Researcher: The target is the phosphocarrier protein from Lactonifactor: MTEFQYKISDELGFHARPVGLLVELVKGMDTAVTITKDGNTVSADQLVALMTLNVKKGDVITITLEDDCDEAELEKVKKFVEQTF

The starting binder is an antibody Fv: VH: QVQLVQSGAEVKKPGASVKVSCKASGYTSTFSIYSWVRQAPGQGLEWMGVILSPDYIEYAQKLQGRVTMTTDTSTSTAYMELRSLRSDDTAVYYCARERYKYMDVWGQGTTVTVSS VL: DIQMTQSPSSLSASVGDRVTITCRASEDISNELSWYQQKPGKAPKLLIYAADKLQTGVPSRFSGSGSGTDFTLTISSLQPEDFATYYCQQRVANDTFGQGTKLEIK

Backbone model:
Amino acid sequence: MTEFQYKISDELGFHARPVGLLVELVKGMDTAVTITKDGNTVSADQLVALMTLNVKKGDVITITLEDDCDEAELEKVKKFVEQTF
Amino acid sequence: QVQLVQSGAEVKKPGASVKVSCKASGYTSTFSIYSWVRQAPGQGLEWMGVILSPDYIEYAQKLQGRVTMTTDTSTSTAYMELRSLRSDDTAVYYCARERYKYMDVWGQGTTVTVSS
Amino acid sequence: DIQMTQSPSSLSASVGDRVTITCRASEDISNELSWYQQKPGKAPKLLIYAADKLQTGVPSRFSGSGSGTDFTLTISSLQPEDFATYYCQQRVANDTFGQGTKLEIK
Repeated sequence: MTEFQYKISDELGFHARPVGLLVELVKGMDTAVTITKDGNTVSADQLVALMTLNVKKGDVITITLEDDCDEAELEKVKKFVEQTF
Repeated sequence: QVQLVQSGAEVKKPGASVKVSCKASGYTSTFSIYSWVRQAPGQGLEWMGVILSPDYIEYAQKLQGRVTMTTDTSTSTAYMELRSLRSDDTAVYYCARERYKYMDVWGQGTTVTVSS
Repeated sequence: DIQMTQSPSSLSASVGDRVTITCRASEDISNELSWYQQKPGKAPKLLIYAADKLQTGVPSRFSGSGSGTDFTLTISSLQPEDFATYYCQQRVANDTFGQGTKLEIK
């Protein structure tokens, strides 16, 4: 299990368009990914669940890859999140 | 290279429905995100909606209740159905591949004519 | 809905001219704006995304700028193939387009 935290810099936080692309990315991966905000954890392959986290600019989220994934998969998710949110 | 090929022109009467298809070819993974845009003759572009997943679809408020957007992942095809057609629904209908910041691949357009 | 207002609605210019087209959003859209070019009978073509990012394959004479509510598309030296209609689109919610700016040969 590998995880990292990210502070949201996007003015709109989690909005449906980039969240949909995150879901597309995660569904192409071999490991399960979850996102936690304020103790609430949802699977990152469920668009509606991700939207219910109500993530806003300045919020800190935790992204968890449940298996010990290779460095390439971790870097892919981290890069996407940093470039998108 | 992704290409989007749409179904052919349609002529419809008021009150009918139309279903336009949009088939993706080239590179496509498991799910593709599609937007639909229409353009009435001599008018600008009008966004109709986006299907982000089978259970998350955003429709333009003006069209809510009359439009249904679906995908068939087994055939890499997106569909847009517009019901209760009126003469002011006469337009060219475009599908486009949705990316976060833009719509980069567009179908060739499908002309739908609604006349009595 | 976020309303997008383009200015001017039409413009006449000569080859070699510098052309500026503006787009105003009814509320703050950060940098979530794209520019498209459309020629008669053709689908729109993406030029600029994220307000100022040039799409691959688009000539460098095209540039975009702006943030918040006011955005500009600039063509630094107009070419014959640039006569078209240009649309801005906000990418925040319901993805509304501007009404278009028709660029015509003078």

What does the site look like?

Modeller: It is mostly helical. Target Ala16, Pro18, Gly20, Leu21 and Leu47 offer nonpolar surface, with His15 on an adjoining loop and charges at Asp10, Arg17, Glu24 and Lys27. The heavy chain supplies most of the starting contacts. Residues are numbered sequentially along each chain, not by an antibody scheme. All structures and outcomes here are computed predictions, untested by experiment.

Researcher: With the starting design as the baseline, does light-chain E32K help or hurt?

Modeller: It is predicted to hurt badly. Glu32, in CDR-L1, lies near target Asp10, so a lysine might seem to turn repulsion into attraction. Yet the variant has no reliable bound arrangement, and the old contact doesn't explain why. Glu32 stays.

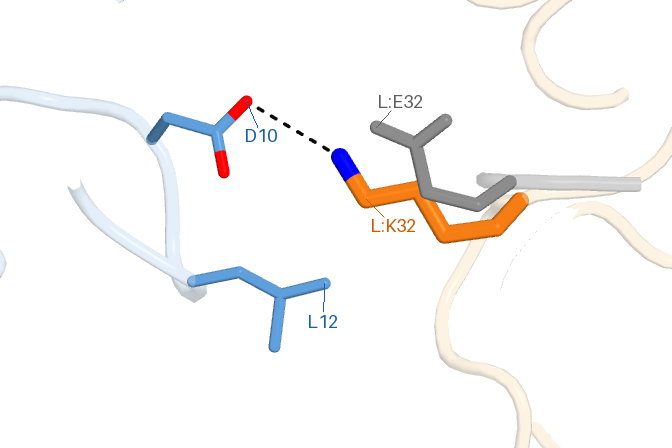
Light-chain E32K near target Asp10 and Leu12, with the old side chain gray, the new one orange and target residues blue. These views use one predicted model apiece and draw its polar contacts as dashes; some don't hold up in repeat predictions, and the text doesn't count them.

Researcher: Does heavy-chain Y100W show enhanced affinity over the baseline?

Modeller: Yes, predicted affinity is greatly enhanced. Tyr100, in CDR-H3, hydrogen-bonds to target Asp10 and rests against His15, Pro18, Leu21 and Thr84. Tryptophan gives up Asp10 and Leu21, keeps the others and adds Arg17. Its broader ring probably covers this patch well enough to outweigh the lost hydrogen bond.

Elsewhere, heavy-chain Ser53 meets target Leu47, light-chain Val92 leaves target Leu12, and light-chain Glu32 no longer sits close to Asp10. This becomes the baseline.

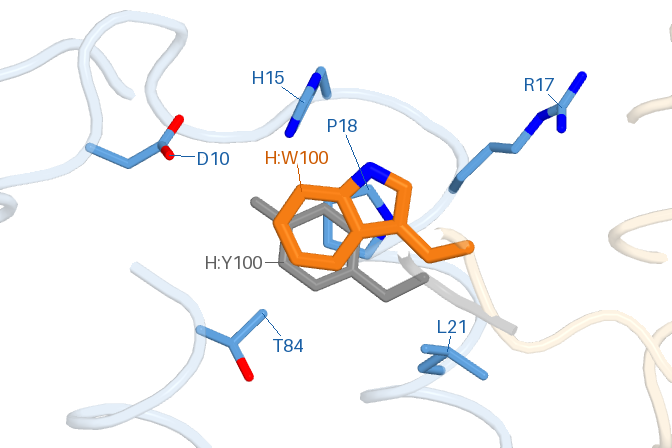
Heavy-chain Y100W among target Asp10, His15, Arg17, Pro18, Leu21 and Thr84.

Researcher: Can you tell me whether binding gets worse or better with heavy-chain W100N?

Modeller: Much worse, most likely. Asparagine replaces the ring lying across target His15, Arg17, Pro18 and Thr84 with a small polar amide, and no convincing complex emerges. Since both tyrosine and tryptophan support a bound structure, I infer that this patch favors a broad aromatic surface. Trp100 remains.

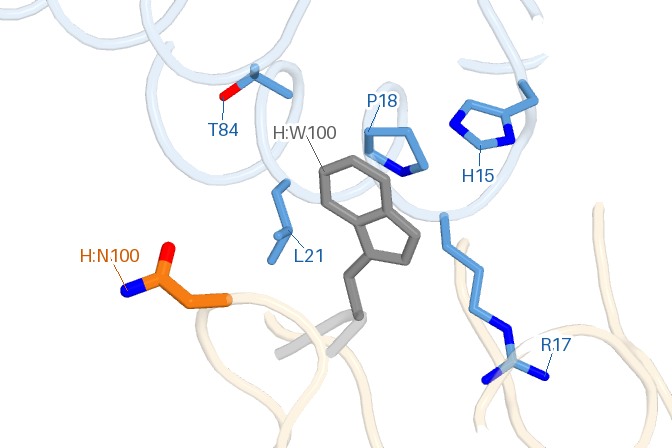
Heavy-chain W100N laid onto the earlier pose, with target His15, Arg17, Pro18, Leu21 and Thr84.

Researcher: Is heavy-chain S32R worth synthesizing if my goal is tighter binding?

Modeller: Yes, likely worth it, as predicted binding improves. Ser32, in CDR-H1, only grazes target Glu24. Arginine lies against Glu24 and Lys27 and gains a backbone hydrogen bond to Glu24. No salt bridge appears, so the benefit plausibly comes from the long side chain's packing and that hydrogen bond. Arg32 joins the baseline.

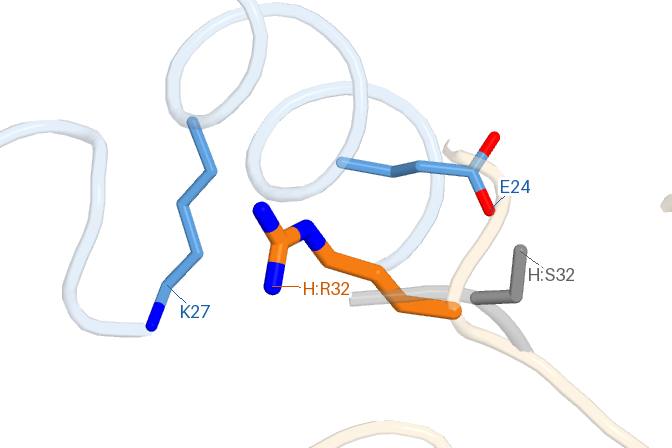
Heavy-chain S32R beside target Glu24 and Lys27.

Researcher: Does heavy-chain E98N improve binding, or is it a liability?

Modeller: It is predicted to be a serious liability. Glu98, in CDR-H3, forms a salt bridge with target Arg17. Asparagine is shorter and neutral, and the variant cannot be placed on the target with confidence. The lost bridge is the likely cause, though this step doesn't separate charge from reach. The baseline keeps Glu98.

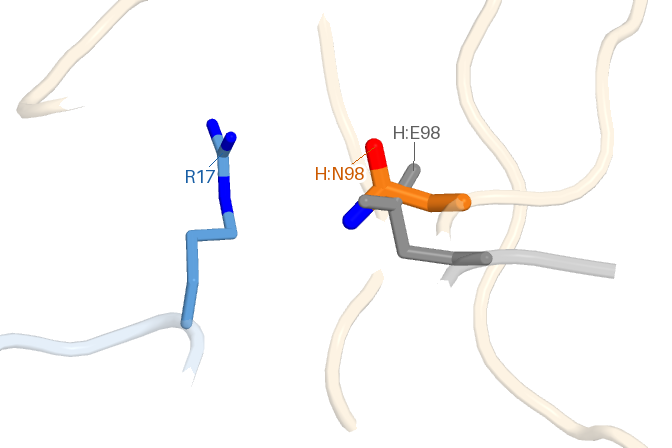
Heavy-chain E98N with target Arg17.

Researcher: Does heavy-chain T30V+I33L help or hurt?

Modeller: The pair is predicted to help. Both positions are in CDR-H1. Val30 just brushes target Glu24, as threonine does. Leu33 keeps isoleucine's contacts with target Gly20 and Leu21 and extends to Glu24, while heavy-chain Arg32 now sits near the like charge of target Lys27.

Leucine's different branching may suit the helix surface, where glycine leaves room for a close approach. Neither mutation is tested alone, however, so the credit belongs to the pair. Both are carried forward.

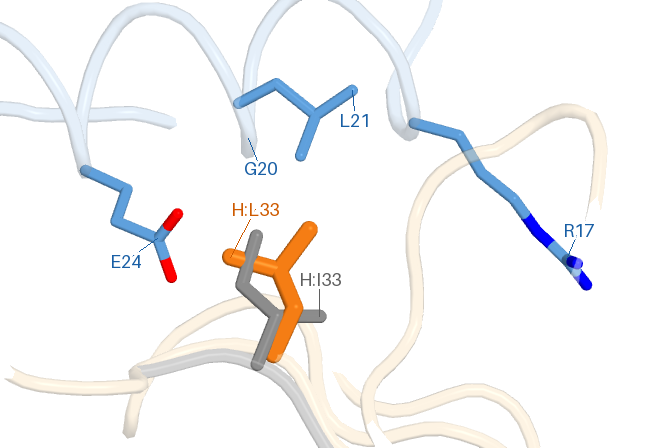
Heavy-chain I33L with target Arg17, Gly20, Leu21 and Glu24.

Researcher: Does light-chain D95Y show enhanced affinity over that baseline?

Modeller: No, predicted affinity is sharply diminished. Asp95, in CDR-L3, also forms a salt bridge with target Arg17. Tyrosine removes the charge and adds bulk, and the prediction settles on no dependable complex. Heavy-chain Glu58 and Glu98 remain but apparently cannot compensate. Light-chain Arg91 is also close to Arg17, so Asp95 may help offset that crowding of positive charge. It is retained.

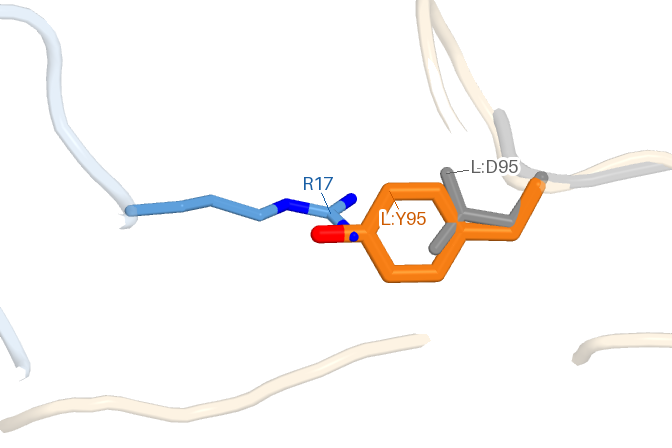
Light-chain D95Y laid onto the earlier pose, with target Arg17.

Researcher: Does binding get worse or better with heavy-chain R32K+L33F?

Modeller: Far worse, most likely. In the baseline, Arg32 lies along target Glu24 and Lys27, and Leu33 covers Gly20, Leu21 and Glu24. The variant has no trustworthy placement. Lysine keeps the charge but lacks arginine's flat guanidinium group, and phenylalanine may be too bulky so near the helix. Either could be responsible, and neither is kept.

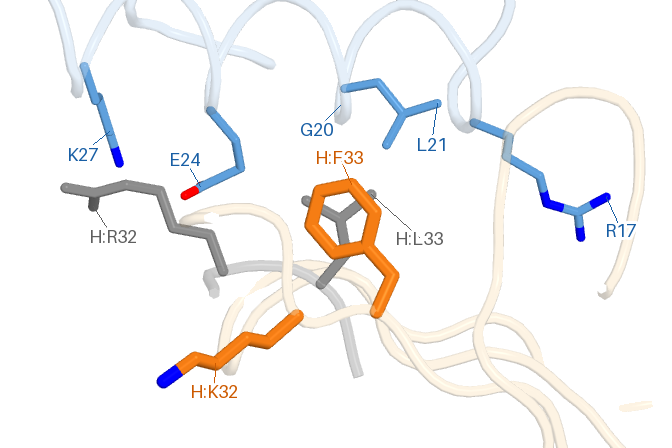
Heavy-chain R32K+L33F with target Gly20, Leu21, Glu24 and Lys27.

Researcher: Is heavy-chain L33T+L52W worth synthesizing for tighter binding?

Modeller: No, it is expected to bind far worse. Threonine offers less nonpolar surface than Leu33 to target Gly20 and Leu21. Leu52, in CDR-H2, sits against target Ala16 and Arg17, where tryptophan might not fit. With no credible bound structure, I can't tell whether underfilling one spot or overfilling the other matters more. Both leucines stay.

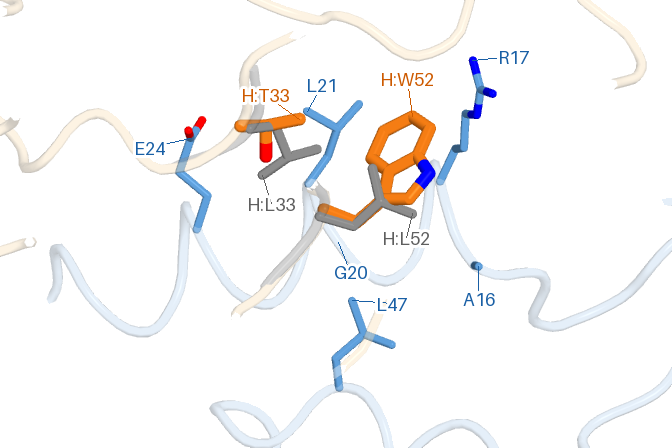
Heavy-chain L33T+L52W laid onto the earlier pose, with target Ala16, Arg17, Gly20 and Leu21.

Researcher: Does heavy-chain L33K+R99K improve binding, or is it a liability?

Modeller: It's a major liability in the prediction, leaving the binding mode unresolved. Lys33 would bring a charge to the nonpolar surface at target Gly20 and Leu21. Arg99, in CDR-H3, forms a salt bridge with target Glu24, which lysine might not reproduce with its different reach and shape. The two effects can't be separated, and the baseline stands.

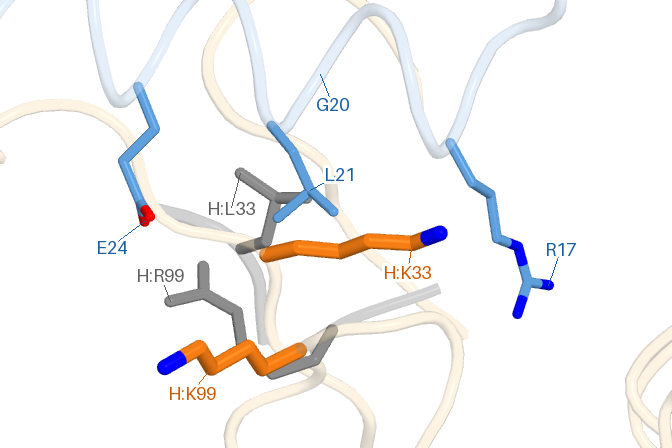
Heavy-chain L33K+R99K laid onto the earlier pose, with target Gly20, Leu21 and Glu24.

Researcher: Does heavy-chain F31R help or hurt?

Modeller: It hurts predicted binding considerably. Phe31, in CDR-H1, rests on target Lys27 in the starting design, but in this baseline it only skims Glu24, and arginine does the same. The contacts therefore don't account for the loss. The ring may support the loop's shape, though that is a guess. Phe31 is kept.

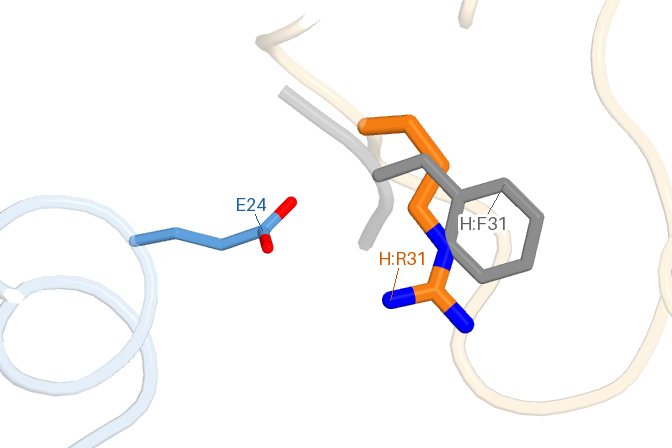
Heavy-chain F31R near target Glu24.

Researcher: Does heavy-chain E98D show enhanced affinity over the baseline?

Modeller: No, computed affinity is greatly diminished. Aspartate keeps the negative charge but is one methylene shorter. The salt bridge to target Arg17 disappears, Asp98 makes no consistent target contact, and heavy-chain Leu33 loses touch with target Glu24. Together with E98N, this suggests that charge alone is insufficient and that the position needs glutamate's reach. Glu98 stays.

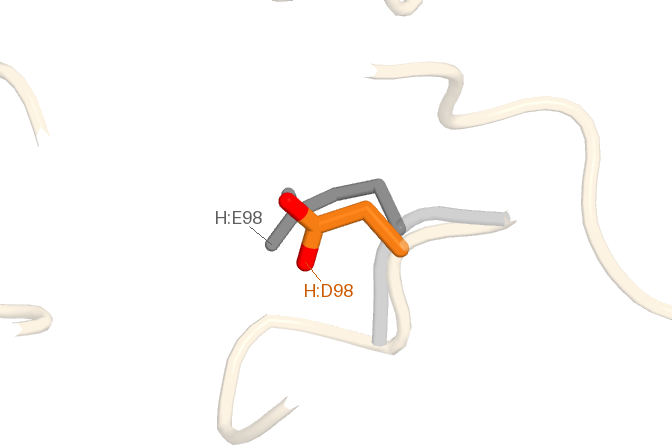
Heavy-chain E98D, with the old binder laid onto the new pose.

Researcher: Can you tell me whether heavy-chain R32A+D55N makes binding worse or better?

Modeller: Much worse, most likely. Ala32 makes only glancing contact with target Glu24, losing arginine's backbone hydrogen bond and its packing against Glu24 and Lys27. Position 55, in CDR-H2, scarcely meets target Val48 as either aspartate or asparagine. The visible losses are at position 32, consistent with the S32R step, but removing Asp55's charge could also contribute. Neither mutation is adopted.

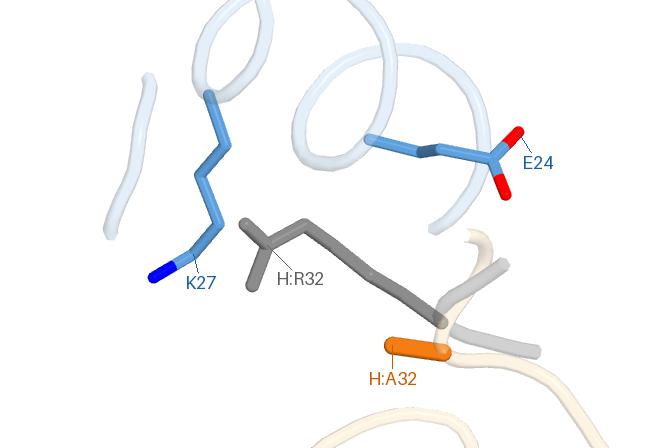
Heavy-chain R32A beside target Glu24 and Lys27.

Researcher: If I want tighter binding, is heavy-chain E98A+W100E worth making?

Modeller: No, it probably binds far worse, and no well-defined complex is predicted. Alanine cannot replace Glu98's salt bridge to target Arg17, and glutamate lacks the ring that Trp100 spreads over His15, Arg17, Pro18 and Thr84. Moving the acid along the loop apparently offers no rescue. Single mutations at each position are also damaging, so both probably contribute. The baseline is unchanged.

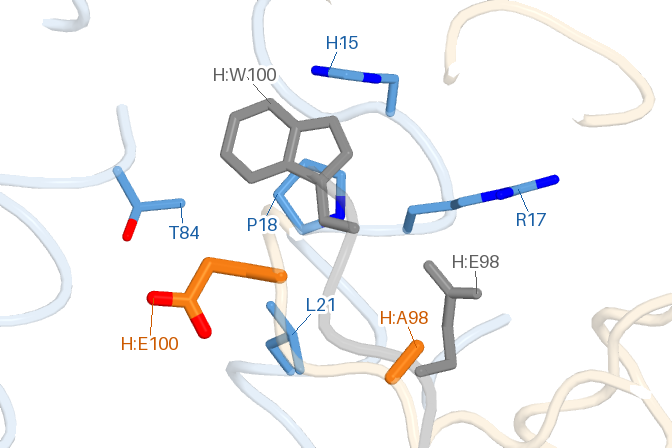
Heavy-chain E98A+W100E laid onto the earlier pose, with target His15, Arg17, Pro18 and Thr84.

Researcher: Does heavy-chain S53A improve binding, or is it a liability?

Modeller: Neither; it is predicted to be about neutral. Ser53, in CDR-H2, sits against target Leu47, and alanine preserves that contact. The hydroxyl seems to add little beside this nonpolar residue. With no clear gain, the baseline keeps serine.

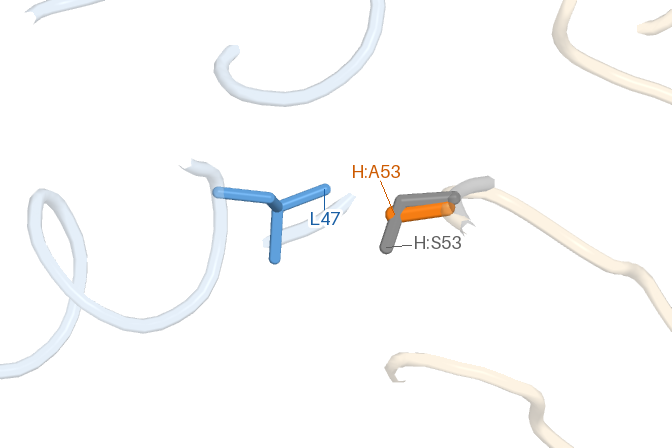
Heavy-chain S53A with target Leu47.

Researcher: Which design comes out best overall?

Modeller: The one carrying heavy-chain T30V+S32R+I33L+Y100W, with the light chain unchanged. It has a confidently modelled interface and is predicted to bind far better than the starting design.

Its sequence is: VH: QVQLVQSGAEVKKPGASVKVSCKASGYTSVFRLYSWVRQAPGQGLEWMGVILSPDYIEYAQKLQGRVTMTTDTSTSTAYMELRSLRSDDTAVYYCARERWKYMDVWGQGTTVTVSS VL: DIQMTQSPSSLSASVGDRVTITCRASEDISNELSWYQQKPGKAPKLLIYAADKLQTGVPSRFSGSGSGTDFTLTISSLQPEDFATYYCQQRVANDTFGQGTKLEIK

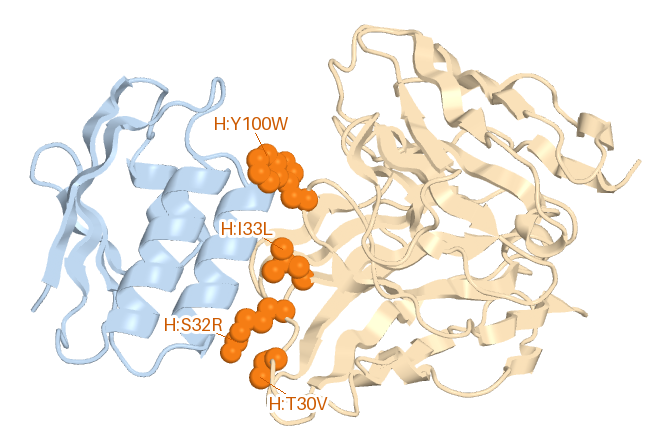
The whole final complex, with the target pale blue, the binder pale orange and side chains that differ from the start as orange spheres.

Researcher: What does this target want from a binder?

Modeller: The predictions favor acids around target Arg17: heavy-chain Glu98, with its full length, and light-chain Asp95, alongside the untested heavy-chain Glu58. They also favor a large aromatic at heavy-chain 100, preferably tryptophan, across target His15, Arg17, Pro18 and Thr84.

Along the target helix, the preferred design has heavy-chain Arg32 against Glu24 and Lys27, Leu33 over Gly20 and Leu21, and Arg99 paired with Glu24. Heavy-chain Leu52, Tyr56 and a small residue at 53 cover the area around target Ala16 and Leu47. The evidence for Leu33, Leu52 and Arg99 comes only from paired mutations, and Tyr56 is never varied.

The predictions argue against shortening or neutralizing the acids tested at Arg17, and against replacing the ring at heavy-chain 100 with a small polar side chain. They also discourage adding positive charge just because a target acid is nearby, since light-chain E32K and heavy-chain F31R both fare badly.